Target, the bacterial toxin RelE2: MLPIVWLASASRNLADIVGFIAQDNPAAARKLKTQIEASVLPTAEHPYVFRPGRVAGTRELVAHPNYIVVYRVTARAIEVLRVLHARQQYP

Starting binder, a nanobody: EVQLVESGGGLVQPGRSLTLSCAASGFHHSDAYMGWYRQAPGKQRELVAAIFDEYINYADSVKGRFTISRDNAKNSIYLQMNSLRPEDTALYYCAAVVRDGGADLYWGQGTQVTVSS

Folding the sequences together gives this model.
Amino acid sequence: MLPIVWLASASRNLADIVGFIAQDNPAAARKLKTQIEASVLPTAEHPYVFRPGRVAGTRELVAHPNYIVVYRVTARAIEVLRVLHARQQYP
Amino acid sequence: EVQLVESGGGLVQPGRSLTLSCAASGFHHSDAYMGWYRQAPGKQRELVAAIFDEYINYADSVKGRFTISRDNAKNSIYLQMNSLRPEDTALYYCAAVVRDGGADLYWGQGTQVTVSS
């Protein structure tokens, strides 16, 4: 079982998304935060449970119809790299 | 104690249907993040479908063929599997993230689905 480490970029992405929603709907913001955080938990036991990401060496999951989480697997951790709107272009 | 019990697996021919059930117990009726995962022999475990509140997500390989649903009165989730293919052969697991002071992930024991001629 690998620890899940939210890198500063991903934490900032999530905080910005949740903060924007919380201005008008704090309950929806809390639900979304919970949903996104819960969605990554299976990776600790099964690092490759979700599809390959668009960037080589990454994996991605659809945490919500509007949001994708990008992570990578290292020898020491599951590193959560980004939380993106599903229509957002990336890399 | 949190328990997840899967049922409904079996041996079926390609093109047929099965319905899996996951009965949950031991946690408060809250918005739990739940889903179905599968693992074929020698393969990694993979997401099949997840449900949270009204939001549903499917793996690309099962979209249009499988449907996840929830019955809050029975504290259960289901997976309707249509147009089954040999590639769907796997041990199917129910999973839940239960928010009980923290976020804890629980797995069921799995139910075997075998699609073979």

The site spans a helical stretch of the target from Lys31 to Glu45, the following loop from His46 to Arg51, and the strand residues Val62 to His64, with Pro65 just beyond. The nanobody meets it with all three CDR loops and part of its framework. Numbering is sequential along each chain and follows no antibody scheme. All structures and binding effects described here are predictions, not measurements.

Each variant is built on the best design so far, called the incumbent, and compared with it. The starting binder is the first incumbent.

Binder Tyr33, in CDR1, rests against target Gln35, Ala38 and Ser39. Compared with the incumbent, does the Y33K variant have improved predicted binding?

Result: No, predicted binding declines sharply, and the variant has no reliable pose. A flexible, charged lysine is probably a poor substitute for a broad ring lying against the helix.

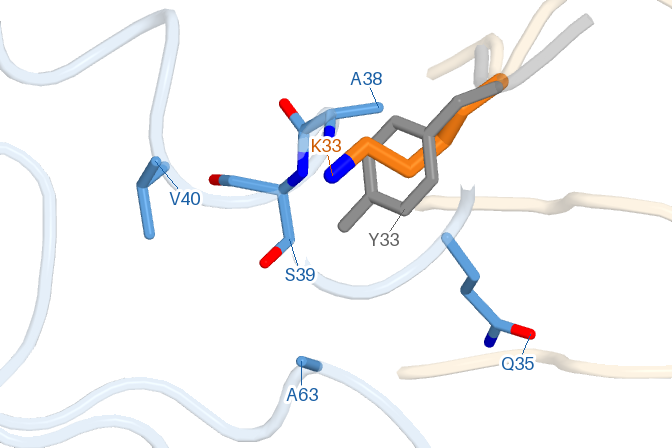
Y33K is laid onto the incumbent's pose, with the old side chain gray, the new one orange, and target residues, including Gln35, Ala38 and Ser39, blue. Each close-up shows one of several predicted models, with close polar atoms joined by dashes; a bond that most other predictions lack is treated as absent in the text.

In the binder's CDR2, Asp53 forms a salt bridge with target Lys31, while Asn57 touches target Val62 and hydrogen-bonds to its backbone. What is the effect of D53Q with N57Y on computed affinity?

Result: Computed affinity decreases greatly, and the binder cannot be placed with confidence. Lost charge pairing or crowding by the tyrosine could be responsible, but this pair does not separate them.

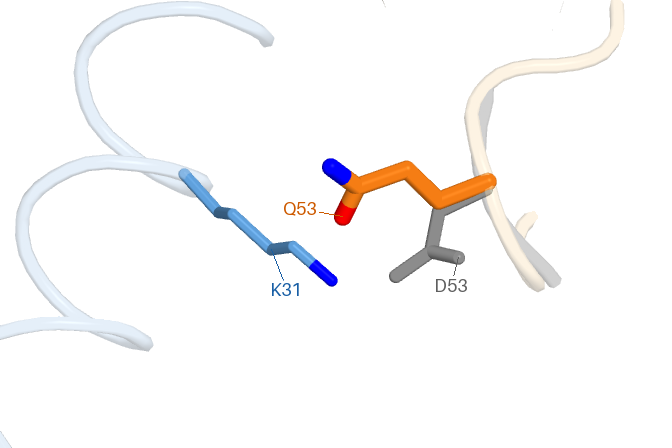
D53Q is overlaid on the incumbent's pose beside target Lys31.

Y33S puts a serine in place of the binder's CDR1 ring, which contacts target Gln35, Ala38 and Ser39. Is it a predicted upgrade?

Result: No, it is a large predicted downgrade, with no dependable pose. Serine keeps a hydroxyl but is presumably too short to cover the same stretch of helix.

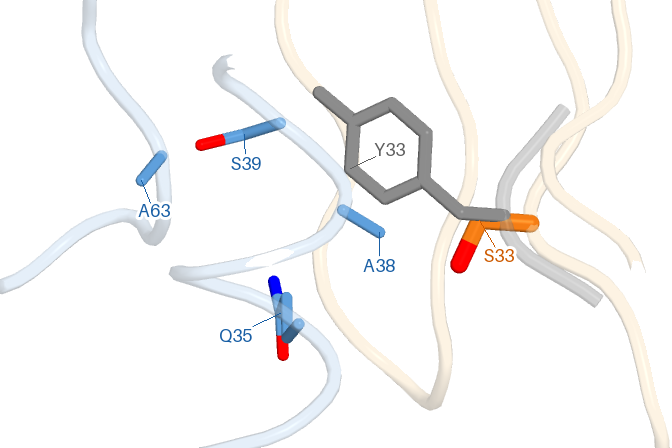
Y33S is overlaid on the incumbent's pose near target Gln35, Ala38 and Ser39.

Binder Phe52, in CDR2, lies against target Lys31, Thr34 and Gln35, and binder Asn57 meets target Val62. If the binder carried F52N and N57R, would its modelled binding get stronger?

Result: No, modelled binding would weaken severely, leaving the pose uncertain. Asparagine offers less packing surface than phenylalanine, and arginine may be too long for position 57, though neither mutation is tested alone.

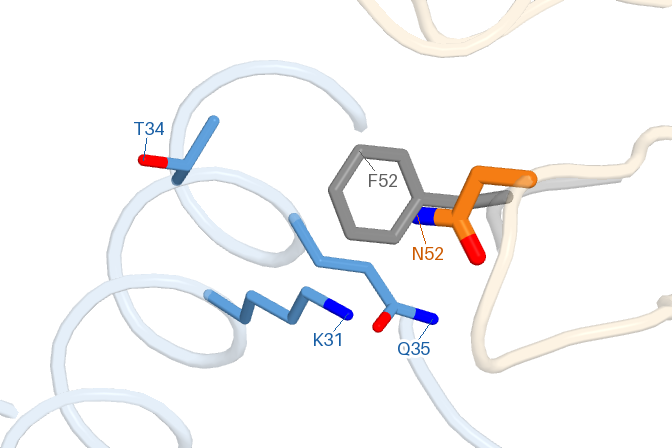
F52N appears on the incumbent's pose with target Lys31, Thr34 and Gln35.

Y33L gives the binder an aliphatic side chain where its tyrosine meets target Gln35, Ala38 and Ser39. Is this variant expected to keep, gain or lose binding?

Result: It is expected to lose a great deal of binding, and no trustworthy pose emerges. Taken with lysine and serine, leucine suggests that the helix needs tyrosine's size and flat shape, and that hydrophobicity alone is insufficient.

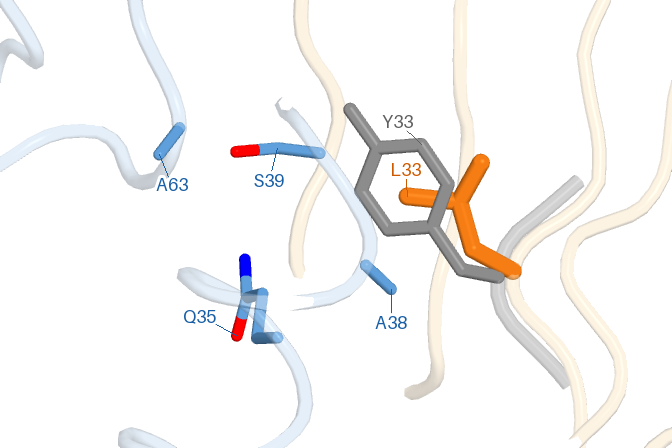
Y33L appears on the incumbent's pose with target Gln35, Ala38 and Ser39.

Binder Asn57 sits against Val62 of the target strand and hydrogen-bonds to its backbone. Is N57F alone good or bad for predicted binding?

Result: It is very bad in the prediction, with no settled pose. Phenylalanine both adds bulk and removes a polar group, so this spot may suit only a compact or polar residue.

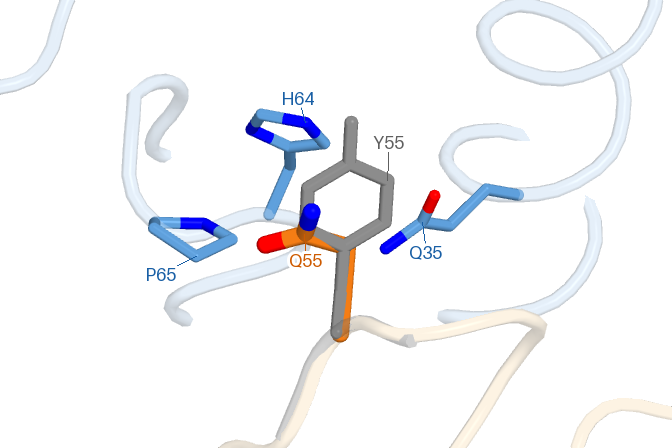
N57F is superimposed on the incumbent's pose next to target Val62.

Y33L and N57F together alter the binder's contacts with the target helix at Gln35, Ala38 and Ser39 and with the strand at Val62. Does this version improve on the incumbent's predicted binding?

Result: No, predicted binding declines steeply and the pose is unreliable. Each mutation is damaging alone, and there is no sign that one compensates for the other.

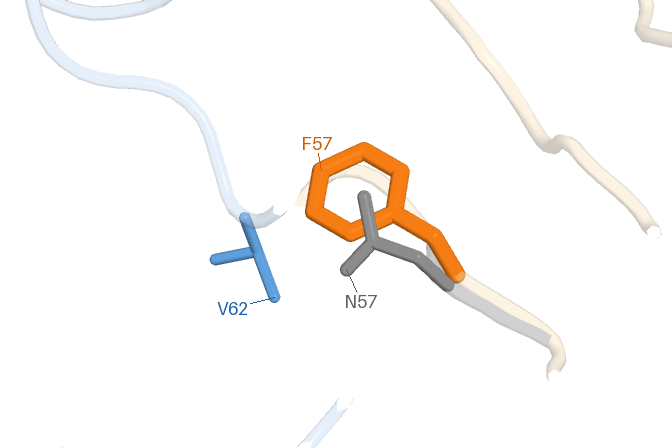

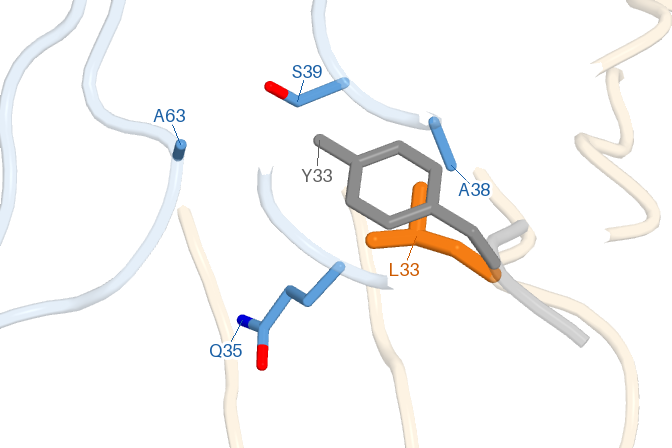

Y33L from the double variant is superimposed on the incumbent's pose near target Gln35, Ala38 and Ser39.

Binder Asp53 pairs its negative charge with target Lys31. How does D53Y affect computed affinity?

Result: Computed affinity drops far below the incumbent's, and the new contacts cannot be trusted. This single mutation points to the salt bridge as important, although the ring's bulk may also interfere.

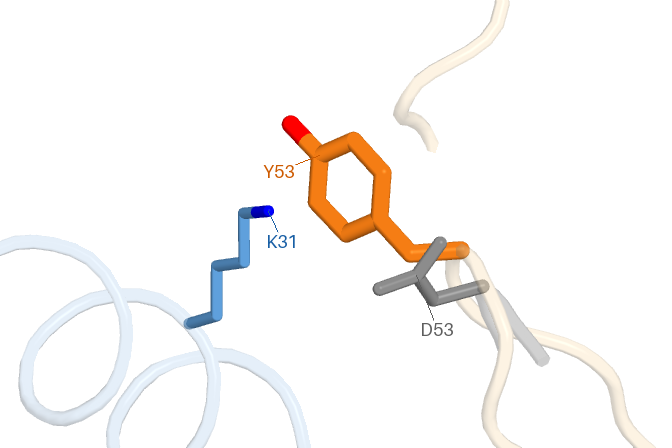
D53Y is shown with target Lys31.

D53W places tryptophan at the same CDR2 position, where aspartate meets target Lys31. Is it an upgrade in the prediction?

Result: No, it is a major predicted downgrade, without a credible pose. Aromatic rings can interact favorably with lysine, but here neither ring appears able to stand in for a small carboxylate.

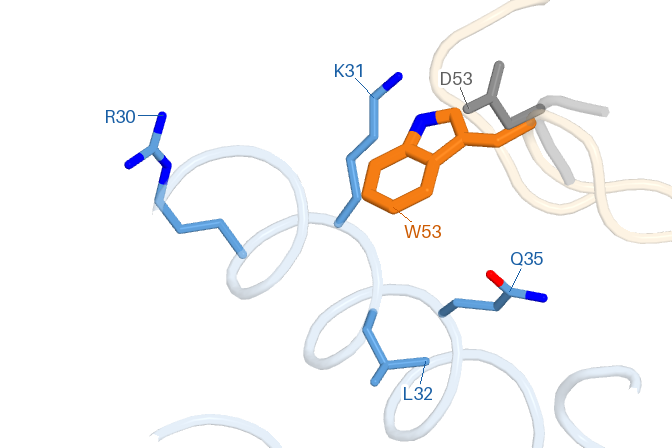
D53W is laid onto the incumbent's pose among target Arg30, Lys31, Leu32 and Gln35.

Binder His28, in CDR1, has no consistent target contact, while binder Tyr55, in CDR2, leans on target His64 and Pro65. With H28T and Y55F, would modelled binding get stronger?

Result: Yes, modelled binding would get stronger, and this variant becomes the incumbent. Thr28 makes no lasting contact either, and Phe55 keeps the packing against His64 and Pro65. Binder Asn57 loses its hydrogen bond to target Val62, which suggests that the trouble with N57F is more its bulk than that missing bond. The contacts do not explain the gain, and neither mutation can be credited separately.

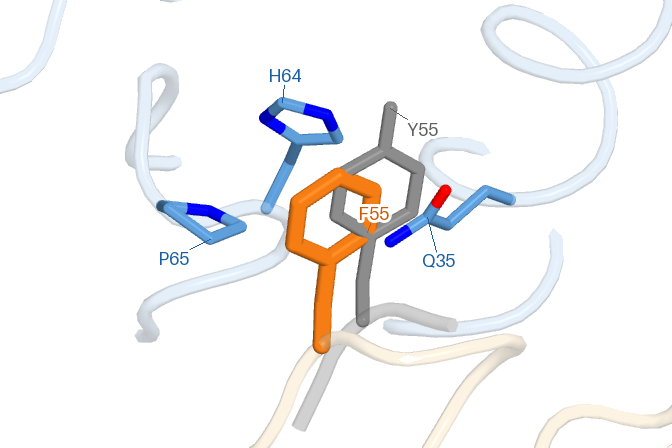
Y55F is shown with target Gln35, His64 and Pro65.

Binder Asp104, in CDR3, makes no stable contact with the target. Is the D104R variant expected to keep, gain or lose binding?

Result: It is expected to gain binding, and D104R is carried forward. Arg104 only grazes target Leu41, which hardly accounts for the change. Removing a negative charge may help near a helix that carries Glu37 and Glu45, or the loop may settle better without aspartate.

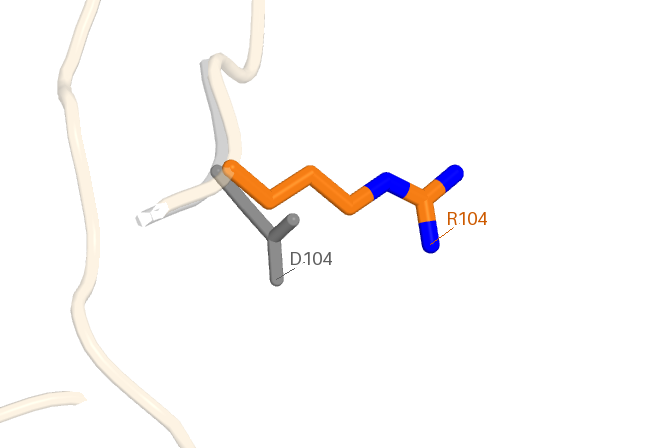
D104R is shown with no target residue near enough to draw.

Binder Ala103, also in CDR3, just brushes target Leu41. Is A103L good or bad for predicted binding?

Result: It is good for predicted binding and joins the incumbent. Leu103 settles against target Glu37 and Ala38, and binder Arg99 gains a hydrogen bond to target Thr34. The longer nonpolar side chain probably covers helix surface that alanine cannot reach, and it may also steady the loop.

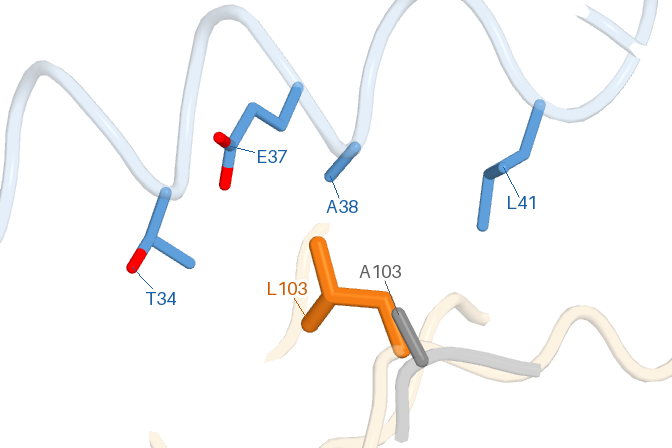
A103L is shown with target Thr34, Glu37, Ala38 and Leu41.

Binder Arg104 has only a glancing contact with target Leu41. Compared with the incumbent, does the R104A version have improved predicted binding?

Result: No, predicted binding is on a par, so Arg104 stays. Alanine touches Leu41 just as lightly. Since a small neutral residue does about as well, the benefit of D104R probably comes from losing aspartate more than from acquiring a positive charge.

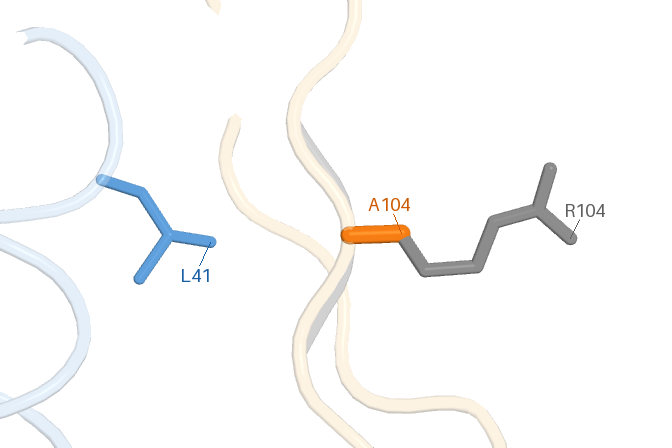
R104A is shown beside target Leu41.

Binder Val97, in CDR3, nestles against target Ala38 and Leu41. What does V97I do to computed affinity?

Result: Computed affinity decreases, and valine is retained. Ile97 keeps both contacts and binder Leu103 now reaches target Thr34, but binder Tyr33 loses target Ala38 and binder Leu105 loses target Leu41. The extra carbon seems to push neighbors out of place in an already snug patch.

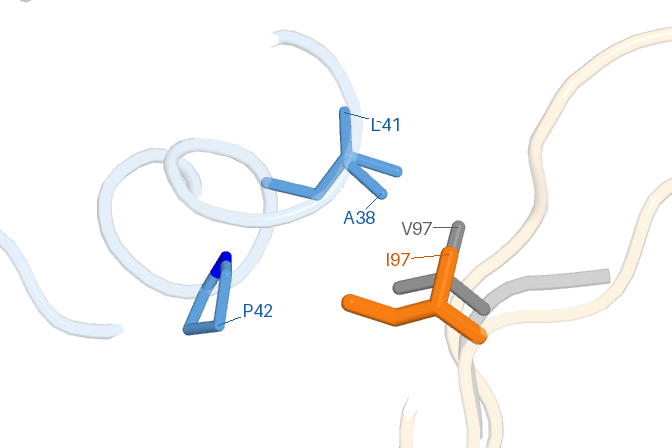
V97I is shown with target Ala38, Leu41 and Pro42.

Binder Arg99, in CDR3, hydrogen-bonds to target Thr34. Is R99S a predicted upgrade?

Result: No, it is more of a sidegrade in the prediction, and the incumbent stands. Ser99 has no persistent target contact, so the arginine's hydrogen bond appears to add little, perhaps because water can satisfy the same groups.

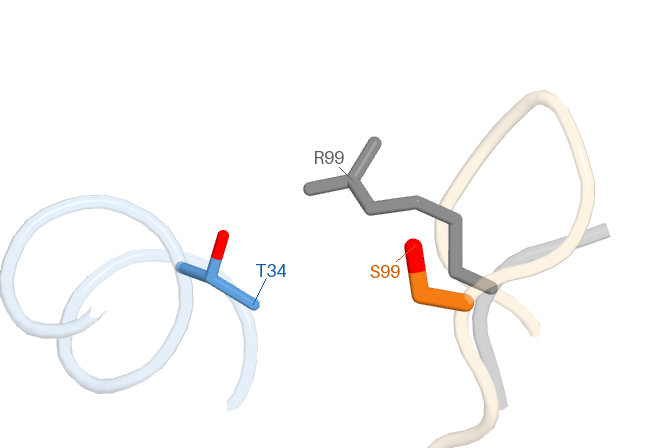
R99S is shown near target Thr34.

Binder Phe55, in CDR2, lies against target His64 and Pro65. If the binder carried F55S, would modelled binding get stronger?

Result: No, modelled binding would stay about the same, and Phe55 remains. Ser55 still touches Pro65 and hydrogen-bonds to target Gln35 and His64, while binder Arg45 loses a hydrogen bond to target His46. New polar contacts may offset the lost ring. That tolerance casts suspicion on L105Q in the earlier pair, although glutamine at position 55 need not behave like serine.

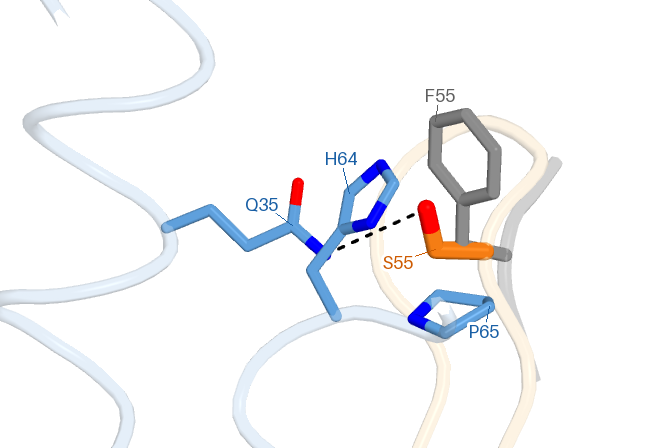
F55S is shown with target Gln35, His64 and Pro65.

The best design overall carries H28T, Y55F, A103L and D104R, and its predicted binding is far better than the starting binder's.

Its sequence is: EVQLVESGGGLVQPGRSLTLSCAASGFTHSDAYMGWYRQAPGKQRELVAAIFDEFINYADSVKGRFTISRDNAKNSIYLQMNSLRPEDTALYYCAAVVRDGGLRLYWGQGTQVTVSS

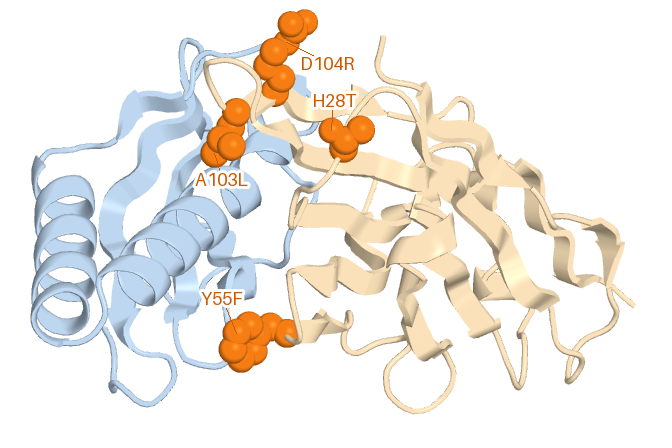
The final complex has the target in pale blue, the binder in pale orange, and the side chains that differ from the start as orange spheres.

Against RelE2, the predictions favor close packing along the helix, with binder Tyr33 over target Gln35, Ala38 and Ser39, and binder Asp53 paired with target Lys31. In CDR3 they favor nonpolar side chains of matched size, valine at 97 and leucine at 103. Compact Asn57 suits the target strand. Binder Phe52 and Leu105 are worth keeping, though each is changed only alongside another mutation.

The final model also uses framework contacts that no variant tests. Binder Tyr37, Gln44, Arg45 and Trp107 meet the end of the helix and the following loop, binder Leu47 shares a backbone hydrogen bond with target Val49, and binder Asp60 forms a salt bridge with target Arg51.

The predictions allow phenylalanine or serine at binder position 55, arginine or serine at 99, and arginine or alanine at 104. They disfavor removing the ring at 33, trading the acid at 53 for an aromatic residue, adding bulk at 57 or 97, and leaving aspartate at 104.